# A nanobody against a Rhodospirillales pyrophosphokinase

A glutamine on one strand of the target was the most distinctive residue of this site: three consecutive residues of our starting nanobody met it, with a helix lying alongside. The target was 2-amino-4-hydroxy-6-hydroxymethyldihydropteridine pyrophosphokinase from Rhodospirillales, an enzyme of folate synthesis. Every structure and every effect on binding here was computed, and none was measured.

The target sequence: MVRVYLALGGNLGDRHLSLETAIDRLQEHVVIDQQSGIYETAPMYVADQPAFLNMVVSGVTDLTPLALLDFLKRLESEIGRVPSVVNGPRQIDLDILFFGDTVLNSERLTLPHPRIAERAFVLVPLCDIAPDLIGPTEPLSISQLLAQVPGRDTVQPCV

The starting nanobody, numbered sequentially along its chain: QVQLQESGGGLVQAGGSLRLSCAASGTGFYVYIMGWYRQAPGKEREFVATIRLSGRTEYADSVKGRFTISRDNAKNTVYLQMNSLKPEDTAVYYCAVSLYIIWVIRGGEPYWGQGTQVTVSS

In silico complex, binder last:
């Protein structure tokens, strides 16, 4: 069993139901035992789309990194990923942030996720559950990365 | 703050039915899981049923087929239809709600109602 950290986000449809459905389905292959708060963020790349809900969960899995990726892509499709402009509205988006200490750089999957340190909407919820985590390719903890990331003020607790 | 208002308890003959309801009210929250627990005198509080935002349900084995949980998401209200009641169902029934998607320690303790008494006489 390997510990994984997964980011969930979406800004289309019933966002709360999409997060609940995704987490329910994730438990088919991931024993989830930690959940961040749920945060609302403005879209970063396309104006005039709805705000995102973002959260992070962690748990343990017997899946390999690529099998987990395949599972996540299947869930995104089944929950209703809607084709849109690049970085446009999404029913649900599921990303692998960390897969234990695995470092992977392939066409289909880069681990740890390459954009963690740049994204306040990832770091804020990730800090709820793993503030002291130091990934295999980064010298700073999640809390230290959060302290220096731009855009933190755009990430607000939901409700 | 979340406030829970339970109703529908009372005294009923064995074989009878009762319907419990619990409304969650207040500001600044979103309810993911709603459910019912019960505590008989001298016993620990035990799980009865839960229902998710999606409508997916879980039941304790002791109540399957006799109890039905449902929810009205627009009213943030959960219901427990209890049929074929037995003296062993006598307990205080507690409404529980979670503002988190998962029932884990880190994911949040549920908010509890004050409880409503259900008494089933033989």
């Amino acid at each position: 069993m390997v510990r994984v950290y997964l980011a969930l986000g979406g800004n289309l449809g019933d966002r709360h139901l999409s997060l609940e459905t995704a987490i329910d389905r994730l438990q088919e292959h991931v024993v989830i035992d930690q959940q961040s708060g749920i945060y609302e963020t403005a879209p970063m790349y396309v104006a005039d789309q709805p705000a995102f809900l973002n959260m992070v969960v962690s748990g343990v899995t017997d899946l390999t990194p690529l099998a987990l990726l395949d599972f996540l892509k299947r869930l995104e499709s089944e929950i209703g990923r809607v084709p849109s402009v690049v970085n446009g509205p999404r029913q649900i988006d599921l990303d692998i942030l960390f897969f234990g200490d695995t470092v992977l750089n392939s066409e289909r999957l880069t681990l740890p996720h390459p954009r963690i340190a740049e994204r306040a909407f990832v770091l804020v919820p990730l800090c709820d559950i793993a503030p002291d985590l130091i990934g295999p390719t980064e010298p700073l903890s999640i809390s230290q990365l959060l302290a220096q990331v731009p855009g933190r003020d755009t990430v607000q607790p939901c409700v | 703050q979340v406030q829970l208002q339970e109703s529908g308890g009372g005294l009923v003959q064995a074989g009878g039915s009762l319907r419990l309801s619990c409304a969650a009210s207040g500001t600044g929250f979103y309810v993911y899981i709603m459910g019912w627990y019960r505590q008989a005198p001298g016993k620990e509080r035990e799980f009865v049923a839960t229902i998710r935002l999606s409508g997916r349900t879980e039941y304790a084995d002791s109540v399957k087929g006799r109890f039905t949980i449902s929810r009205d998401n627009a009213k943030n209200t959960v219901y427990l239809q209890m049929n074929s009641l037995k003296p062993e169902d006598t307990a205080v029934y507690y409404c529980a709600v979670s503002l988190y998607i998962i029932w884990v320690i880190r994911g949040g303790e549920p908010y509890w109602g004050q409880g409503t008494q259900v008494t089933v006489s033989s």

That glutamine was the target's Gln35, contacted by Tyr100, Ile101 and Ile102 of the binder's CDR3. CDR1 gathered around the target's His16, while CDR2 faced the helix's acidic Glu20 and Asp24. Each mutant was compared with the parent sequence, meaning the best design up to that point.

1. According to the prediction, the Y100L mutant bound far worse than the parent sequence. Tyr100 had rested against the target's Gln35, whereas with leucine the model could not place the binder reliably. A shorter, wholly nonpolar side chain may have been a poor neighbor for the glutamine's amide. Tyrosine stayed.

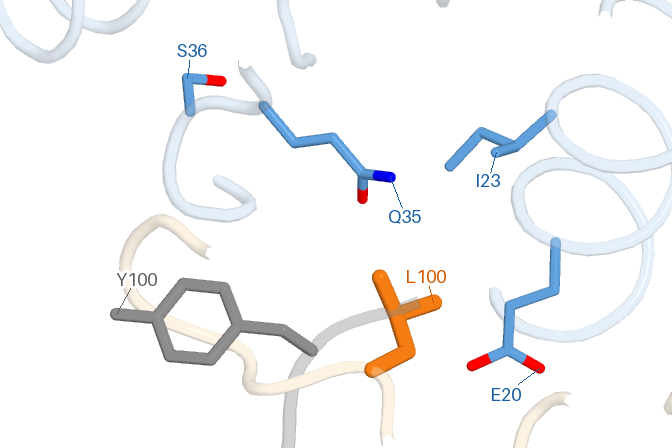
Y100L near the target's Glu20, Ile23, Gln35 and Ser36, with the old side chain gray, the new one orange and target residues blue. In every panel, a dashed line is a polar contact in that particular model; some don't hold up in repeat predictions, and the text doesn't count them.

2. Incorporating Y100R and I105V was predicted to boost affinity. Arg100 lay against the target's Gln35 as tyrosine had, and Val105 reached the target's Asp33, where isoleucine had made no lasting contact. Like tyrosine and unlike leucine, arginine offers a long reach and a polar tip, which may suit this spot. Neither change could be credited alone, and both entered the parent sequence.

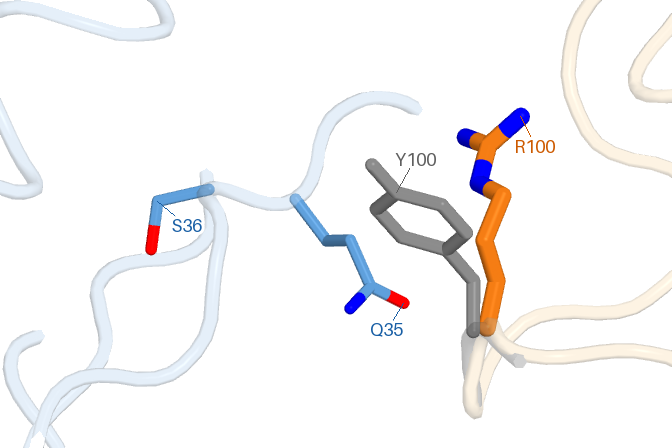
Y100R beside the target's Gln35 and Ser36.

3. Modelled engagement of the target by the mutant carrying Y32F and I101V waned sharply, leaving no trustworthy complex. The binder's Tyr32 had hydrogen-bonded to His16 and leaned on both His16 and Ile38, while Ile101 had nestled among the target's Leu19, Glu20, Ile23 and Met55. Losing a hydroxyl from the first or a carbon from the second could have been responsible. Neither change was kept.

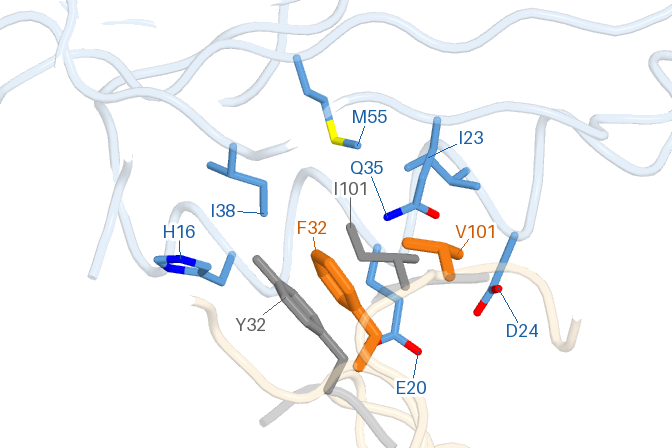
Y32F and I101V with the target's His16, Glu20, Ile23, Gln35, Ile38 and Met55.

4. Next came I102G, and predicted binding worsened greatly. Ile102 had covered the target's Ile23 and Ile32 and made a backbone hydrogen bond to Gln35; with glycine, no dependable arrangement emerged. Removing the side chain probably cost both hydrophobic burial and the stiffness that held this backbone in place. Isoleucine remained.

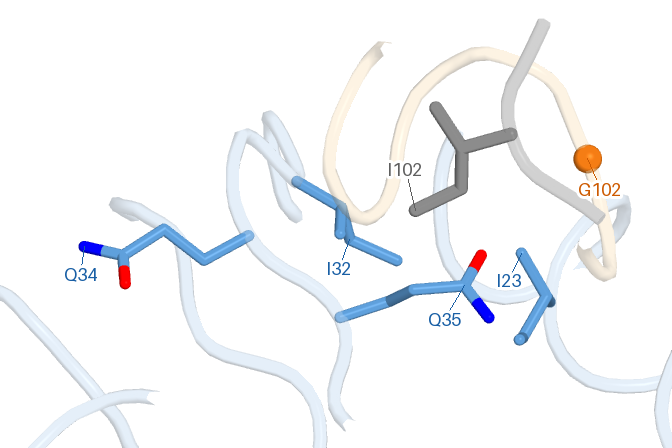
I102G, laid onto the parent's pose, with the target's Ile23, Ile32, Gln34 and Gln35.

5. Computationally, the binder carrying Y32W compared very unfavorably with the parent sequence and could not be docked with confidence. Tryptophan is aromatic and can donate a hydrogen bond, but it is bulkier and holds its donor elsewhere. It presumably could not reproduce tyrosine's fit against the target's His16 and Ile38, and it was dropped.

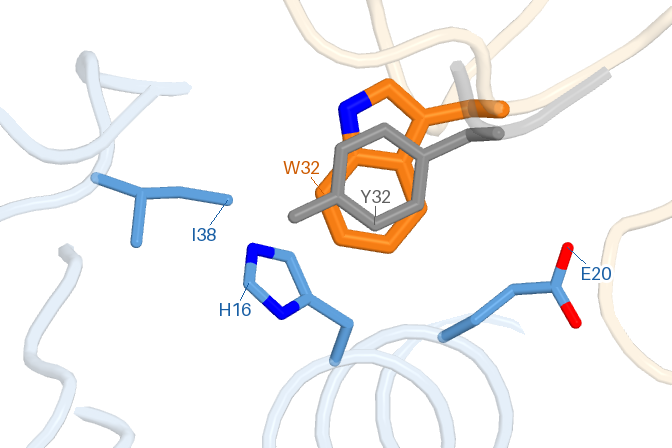
Y32W near the target's His16, Glu20 and Ile38.

6. The mutant combining F29M, I101D and I102F was predicted to bind far worse, with no reliable placement. The binder's Phe29 had only grazed the target's Val159, so suspicion fell on the two isoleucines. Aspartate would bring a charge among the target's Leu19, Ile23 and Met55, close to the like-charged Glu20, and phenylalanine might crowd its Ile32. The effects could not be separated, and all three changes were discarded.

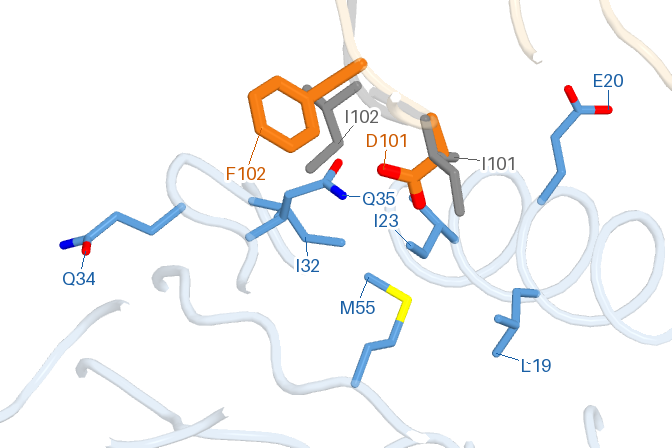
I101D and I102F, laid onto the parent's pose, with the target's Leu19, Glu20, Ile23, Ile32, Gln35 and Met55.

7. Introducing G28S, Y30F and R52K raised the expected affinity. In CDR2, Lys52 preserved arginine's salt bridge to the target's Asp24 and now lay against that residue as well as Glu20, so the acidic helix still had a positive partner. In CDR1, Phe30 rested on His16 as tyrosine had, suggesting that the ring was sufficient, while Ser28 made no persistent contact where glycine had brushed Val159. No single change could claim the gain, and all three were carried forward.

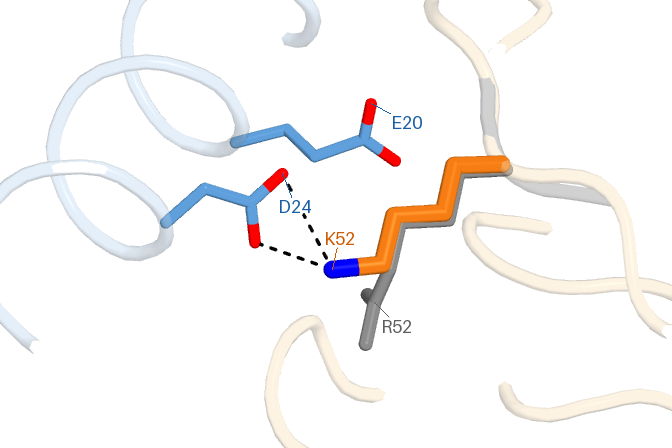
R52K facing the target's Glu20 and Asp24.

8. With Y32D, R56K and R100E, predicted engagement fell steeply, and the binder's position became uncertain. These changes removed the ring that met the target's His16 and Ile38, shortened the side chain bridging to Asp24, and reversed the charge beside Gln35. Two new carboxylates facing an already acidic site were a plausible cause, though an unproven one. The parent sequence stood.

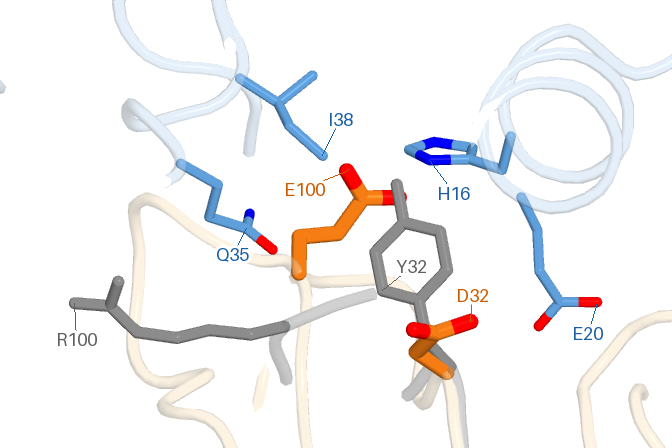
Y32D and R100E, laid onto the parent's pose, with the target's His16, Glu20, Gln35 and Ile38.

9. For V104N, the computed consequence was that binding improved. Neither valine nor asparagine held a contact at this CDR3 position, but its neighbors gained some: Arg100 with the target's Gly37, Ile102 with Gln35, and Val105, once again, with Asp33. Asparagine is polar and tolerates turn conformations that valine resists, so it may have let the loop settle closer to the strand. It joined the parent sequence.

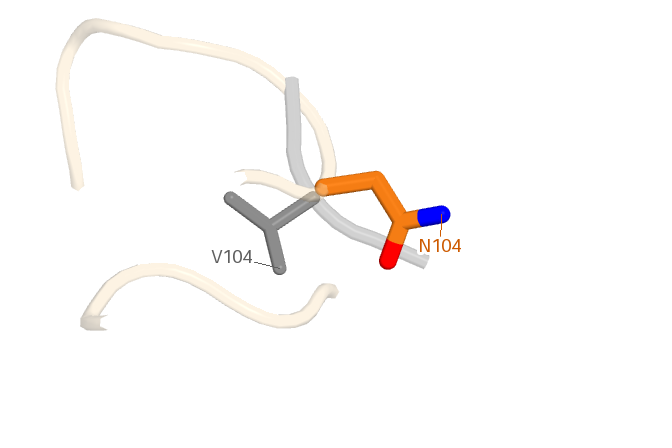
V104N, with no target residue close enough to draw.

10. In the model, the binder carrying W103V, E109F and P110D bound comparably to the parent sequence. None of these CDR3 positions had a stable contact before or after, which may explain the tolerance. Arg100 did leave the target's Gly37, and Val105 left Asp33 and Gln34, so those contacts alone evidently did not decide the outcome. With no gain, the changes were not retained.

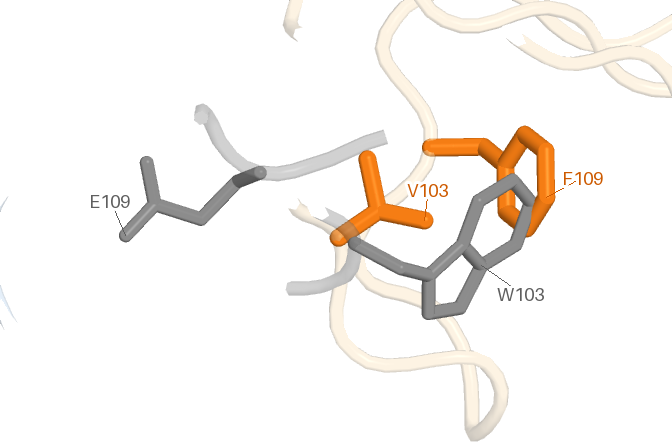
W103V and E109F, with no target residue close enough to draw.

11. According to the prediction, the V105Y mutant bound worse than the parent sequence. Valine had sat against the target's Asp33 and Gln34, but tyrosine found no lasting partner. The binder's Arg100 traded its Gly37 contact for a hydrogen bond to the Gln35 backbone, while Ile101 and Arg106 lost their backbone hydrogen bonds to Gln35. The large ring probably disturbed the loop's fit along the strand, and valine stayed.

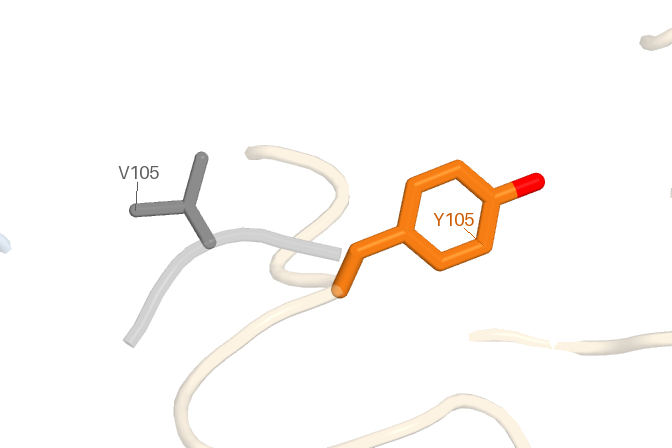
V105Y, with the old binder laid onto the new pose and no target residue close enough to draw.

12. Incorporating G108E was expected to reduce affinity. Glycine had only skimmed the target's Gln35; glutamate hydrogen-bonded to it, and the binder's Arg100 gained a bond to the Ser36 backbone. However, Arg106 lost its backbone pairing with Gln35, Val105 left Gln34, and Arg100 left Gly37. The new bonds apparently did not repay a shift in the loop, so glycine was kept.

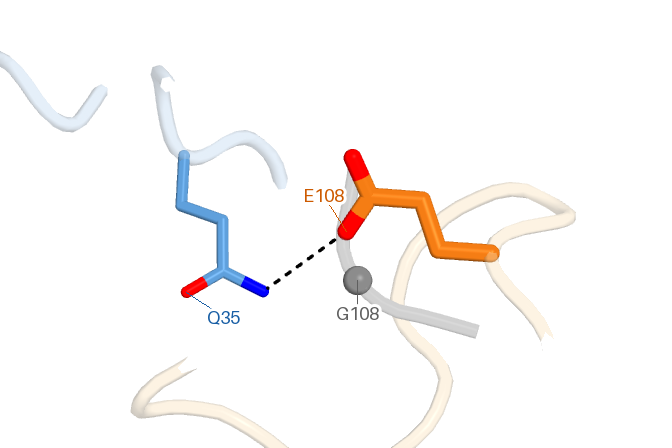
G108E beside the target's Gln35.

13. Computed engagement by the mutant carrying I33V, G108E and P110D weakened. None of the new residues held onto the target, including the binder's Val33 in CDR1, whose predecessor had not done so either. Elsewhere, Ser28 lost a contact it had by then formed with the target's Val159, Arg100 lost Gly37, and Val105 lost Asp33. G108E was the natural suspect, given its result alone, and the set was rejected.

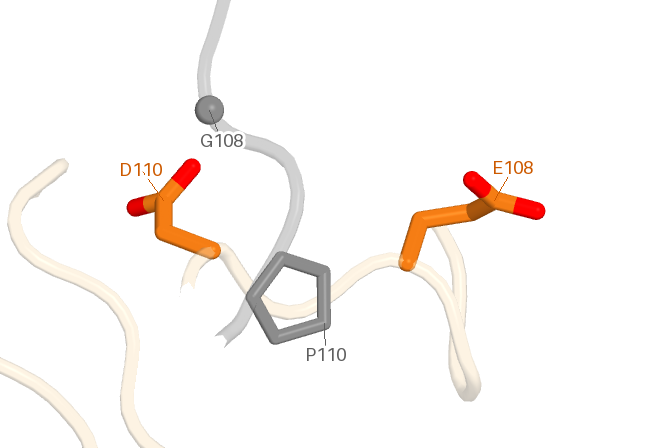
G108E and P110D, with the old binder laid onto the new pose and no target residue close enough to draw.

14. Then came G108E and P110D on their own, and predicted binding worsened, so I33V was not needed for a decline. Neither acidic residue settled on the target, while Arg100 parted from its Gly37 and Val105 from its Asp33 and Gln34. Since P110D had been tolerated in mutant 10, the likelier cause was replacing Gly108, whose small size or flexibility may have served the loop. The parent sequence was unchanged.

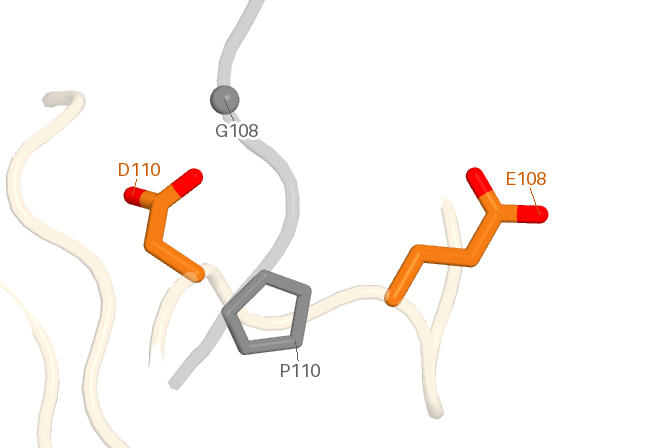
The G108E and P110D pair, with the old binder laid onto the new pose and no target residue within drawing range.

15. Computationally, the binder carrying F29G, S54D and R100L fared far worse than the parent sequence, yielding no credible complex. Ser54 in CDR2 had made two hydrogen bonds to the target's Glu20, one through backbone, and aspartate would set like charges together there. Leucine at binder position 100 had already done badly in place of tyrosine, and Phe29 had offered only a glancing contact with Val159. Blame could not be apportioned, and nothing was kept.

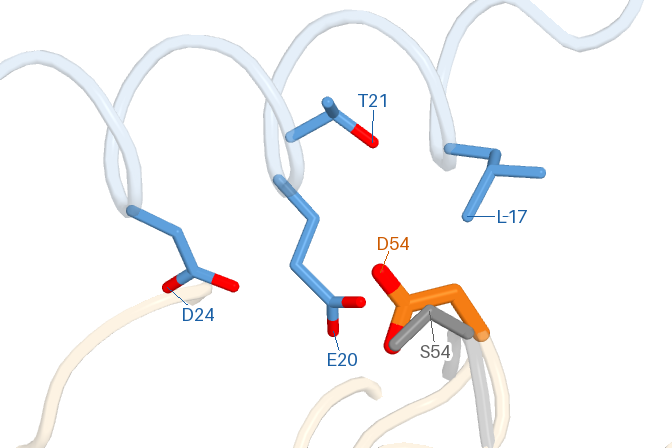
S54D, laid onto the parent's pose, with the target's Leu17, Glu20, Thr21 and Asp24.

16. The mutant with F29Y, I101G and I102T was predicted to bind much more weakly, and its placement was unreliable. The binder's Phe29 was peripheral, but its two isoleucines had covered the target's Leu19, Ile23, Ile32, Ile38 and Met55 between them. Glycine and the smaller, polar threonine would probably leave much of that hydrophobic patch unfilled. These changes were set aside.

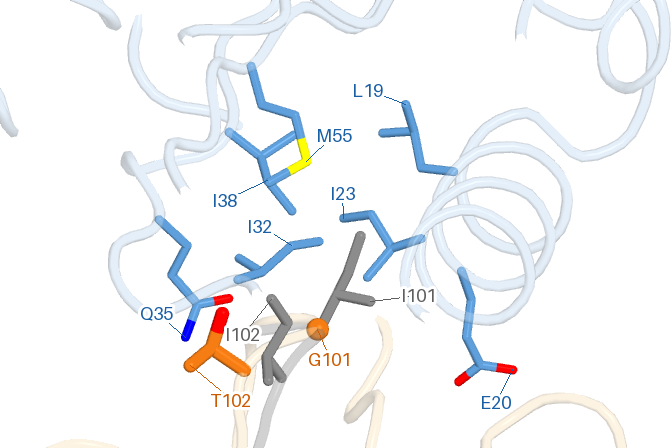
I101G and I102T, laid onto the parent's pose, with the target's Leu19, Glu20, Ile23, Ile32, Gln35, Ile38 and Met55.

17. Introducing L53I in CDR2 lowered the predicted affinity. Isoleucine kept leucine's contacts with the target's His16 and Leu17 and its backbone hydrogen bond to Glu20, and even added packing against Glu20. The contacts therefore did not explain the loss, although branching nearer the backbone may have fitted less comfortably. Leucine stayed.

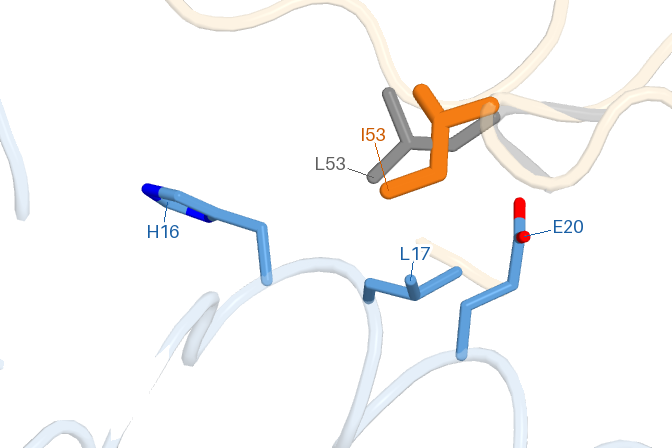
L53I against the target's His16, Leu17 and Glu20.

18. Modelled engagement by the mutant carrying S54P, I101L and G107L dropped drastically, with no convincing bound arrangement. Proline would remove the hydroxyl and backbone NH available to the target's Glu20. Leu101 would reshape the side chain lodged in the hydrophobic patch, and Leu107 would add bulk where glycine had just brushed Gln35. Any of these might have been responsible, and none was adopted.

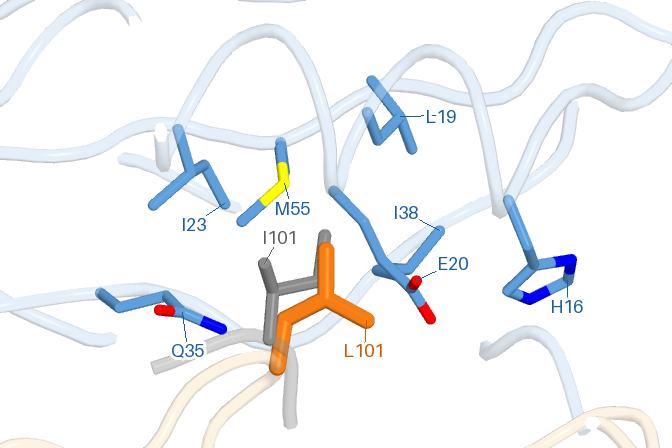
I101L with the target's His16, Leu19, Glu20, Ile23, Gln35, Ile38 and Met55.

The best design overall was mutant 9, carrying G28S, Y30F, R52K, Y100R, V104N and I105V. It was predicted to bind far better than the starting nanobody, with a confidently modelled interface.

Its sequence: QVQLQESGGGLVQAGGSLRLSCAASGTSFFVYIMGWYRQAPGKEREFVATIKLSGRTEYADSVKGRFTISRDNAKNTVYLQMNSLKPEDTAVYYCAVSLRIIWNVRGGEPYWGQGTQVTVSS

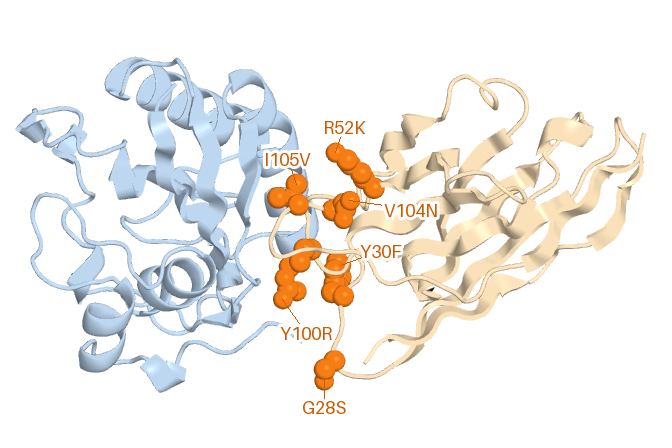
The final complex, with the target pale blue, the binder pale orange and the side chains that differ from the start as orange spheres.

So what did this target want from a binder? Above all, the predictions favored branched hydrophobic side chains at binder positions 101 and 102, filling the patch between helix and strands while their backbones bonded to the target's Gln35. Every mutant that altered either isoleucine fared far worse, though only position 102 was changed alone. Along the strand, they favored a long, polar-tipped residue at binder position 100, a compact valine at 105, the backbone pairing of Arg106 with Gln35, and glycine at 108, with asparagine at 104 apparently helping indirectly.

On the helix, the predictions favored aromatic Phe30 and Tyr32 from the binder around the target's His16, Leu53 against Leu17, Ser54 as a hydrogen-bond donor to Glu20, and Lys52 as a positive partner for Asp24. They argued against leucine at binder position 100, larger rings at 32 or 105, isoleucine at 53, glycine at 102 and glutamate at 108. Less certainly, because those changes came in combination, they also argued against acidic residues facing the helix or the hydrophobic patch.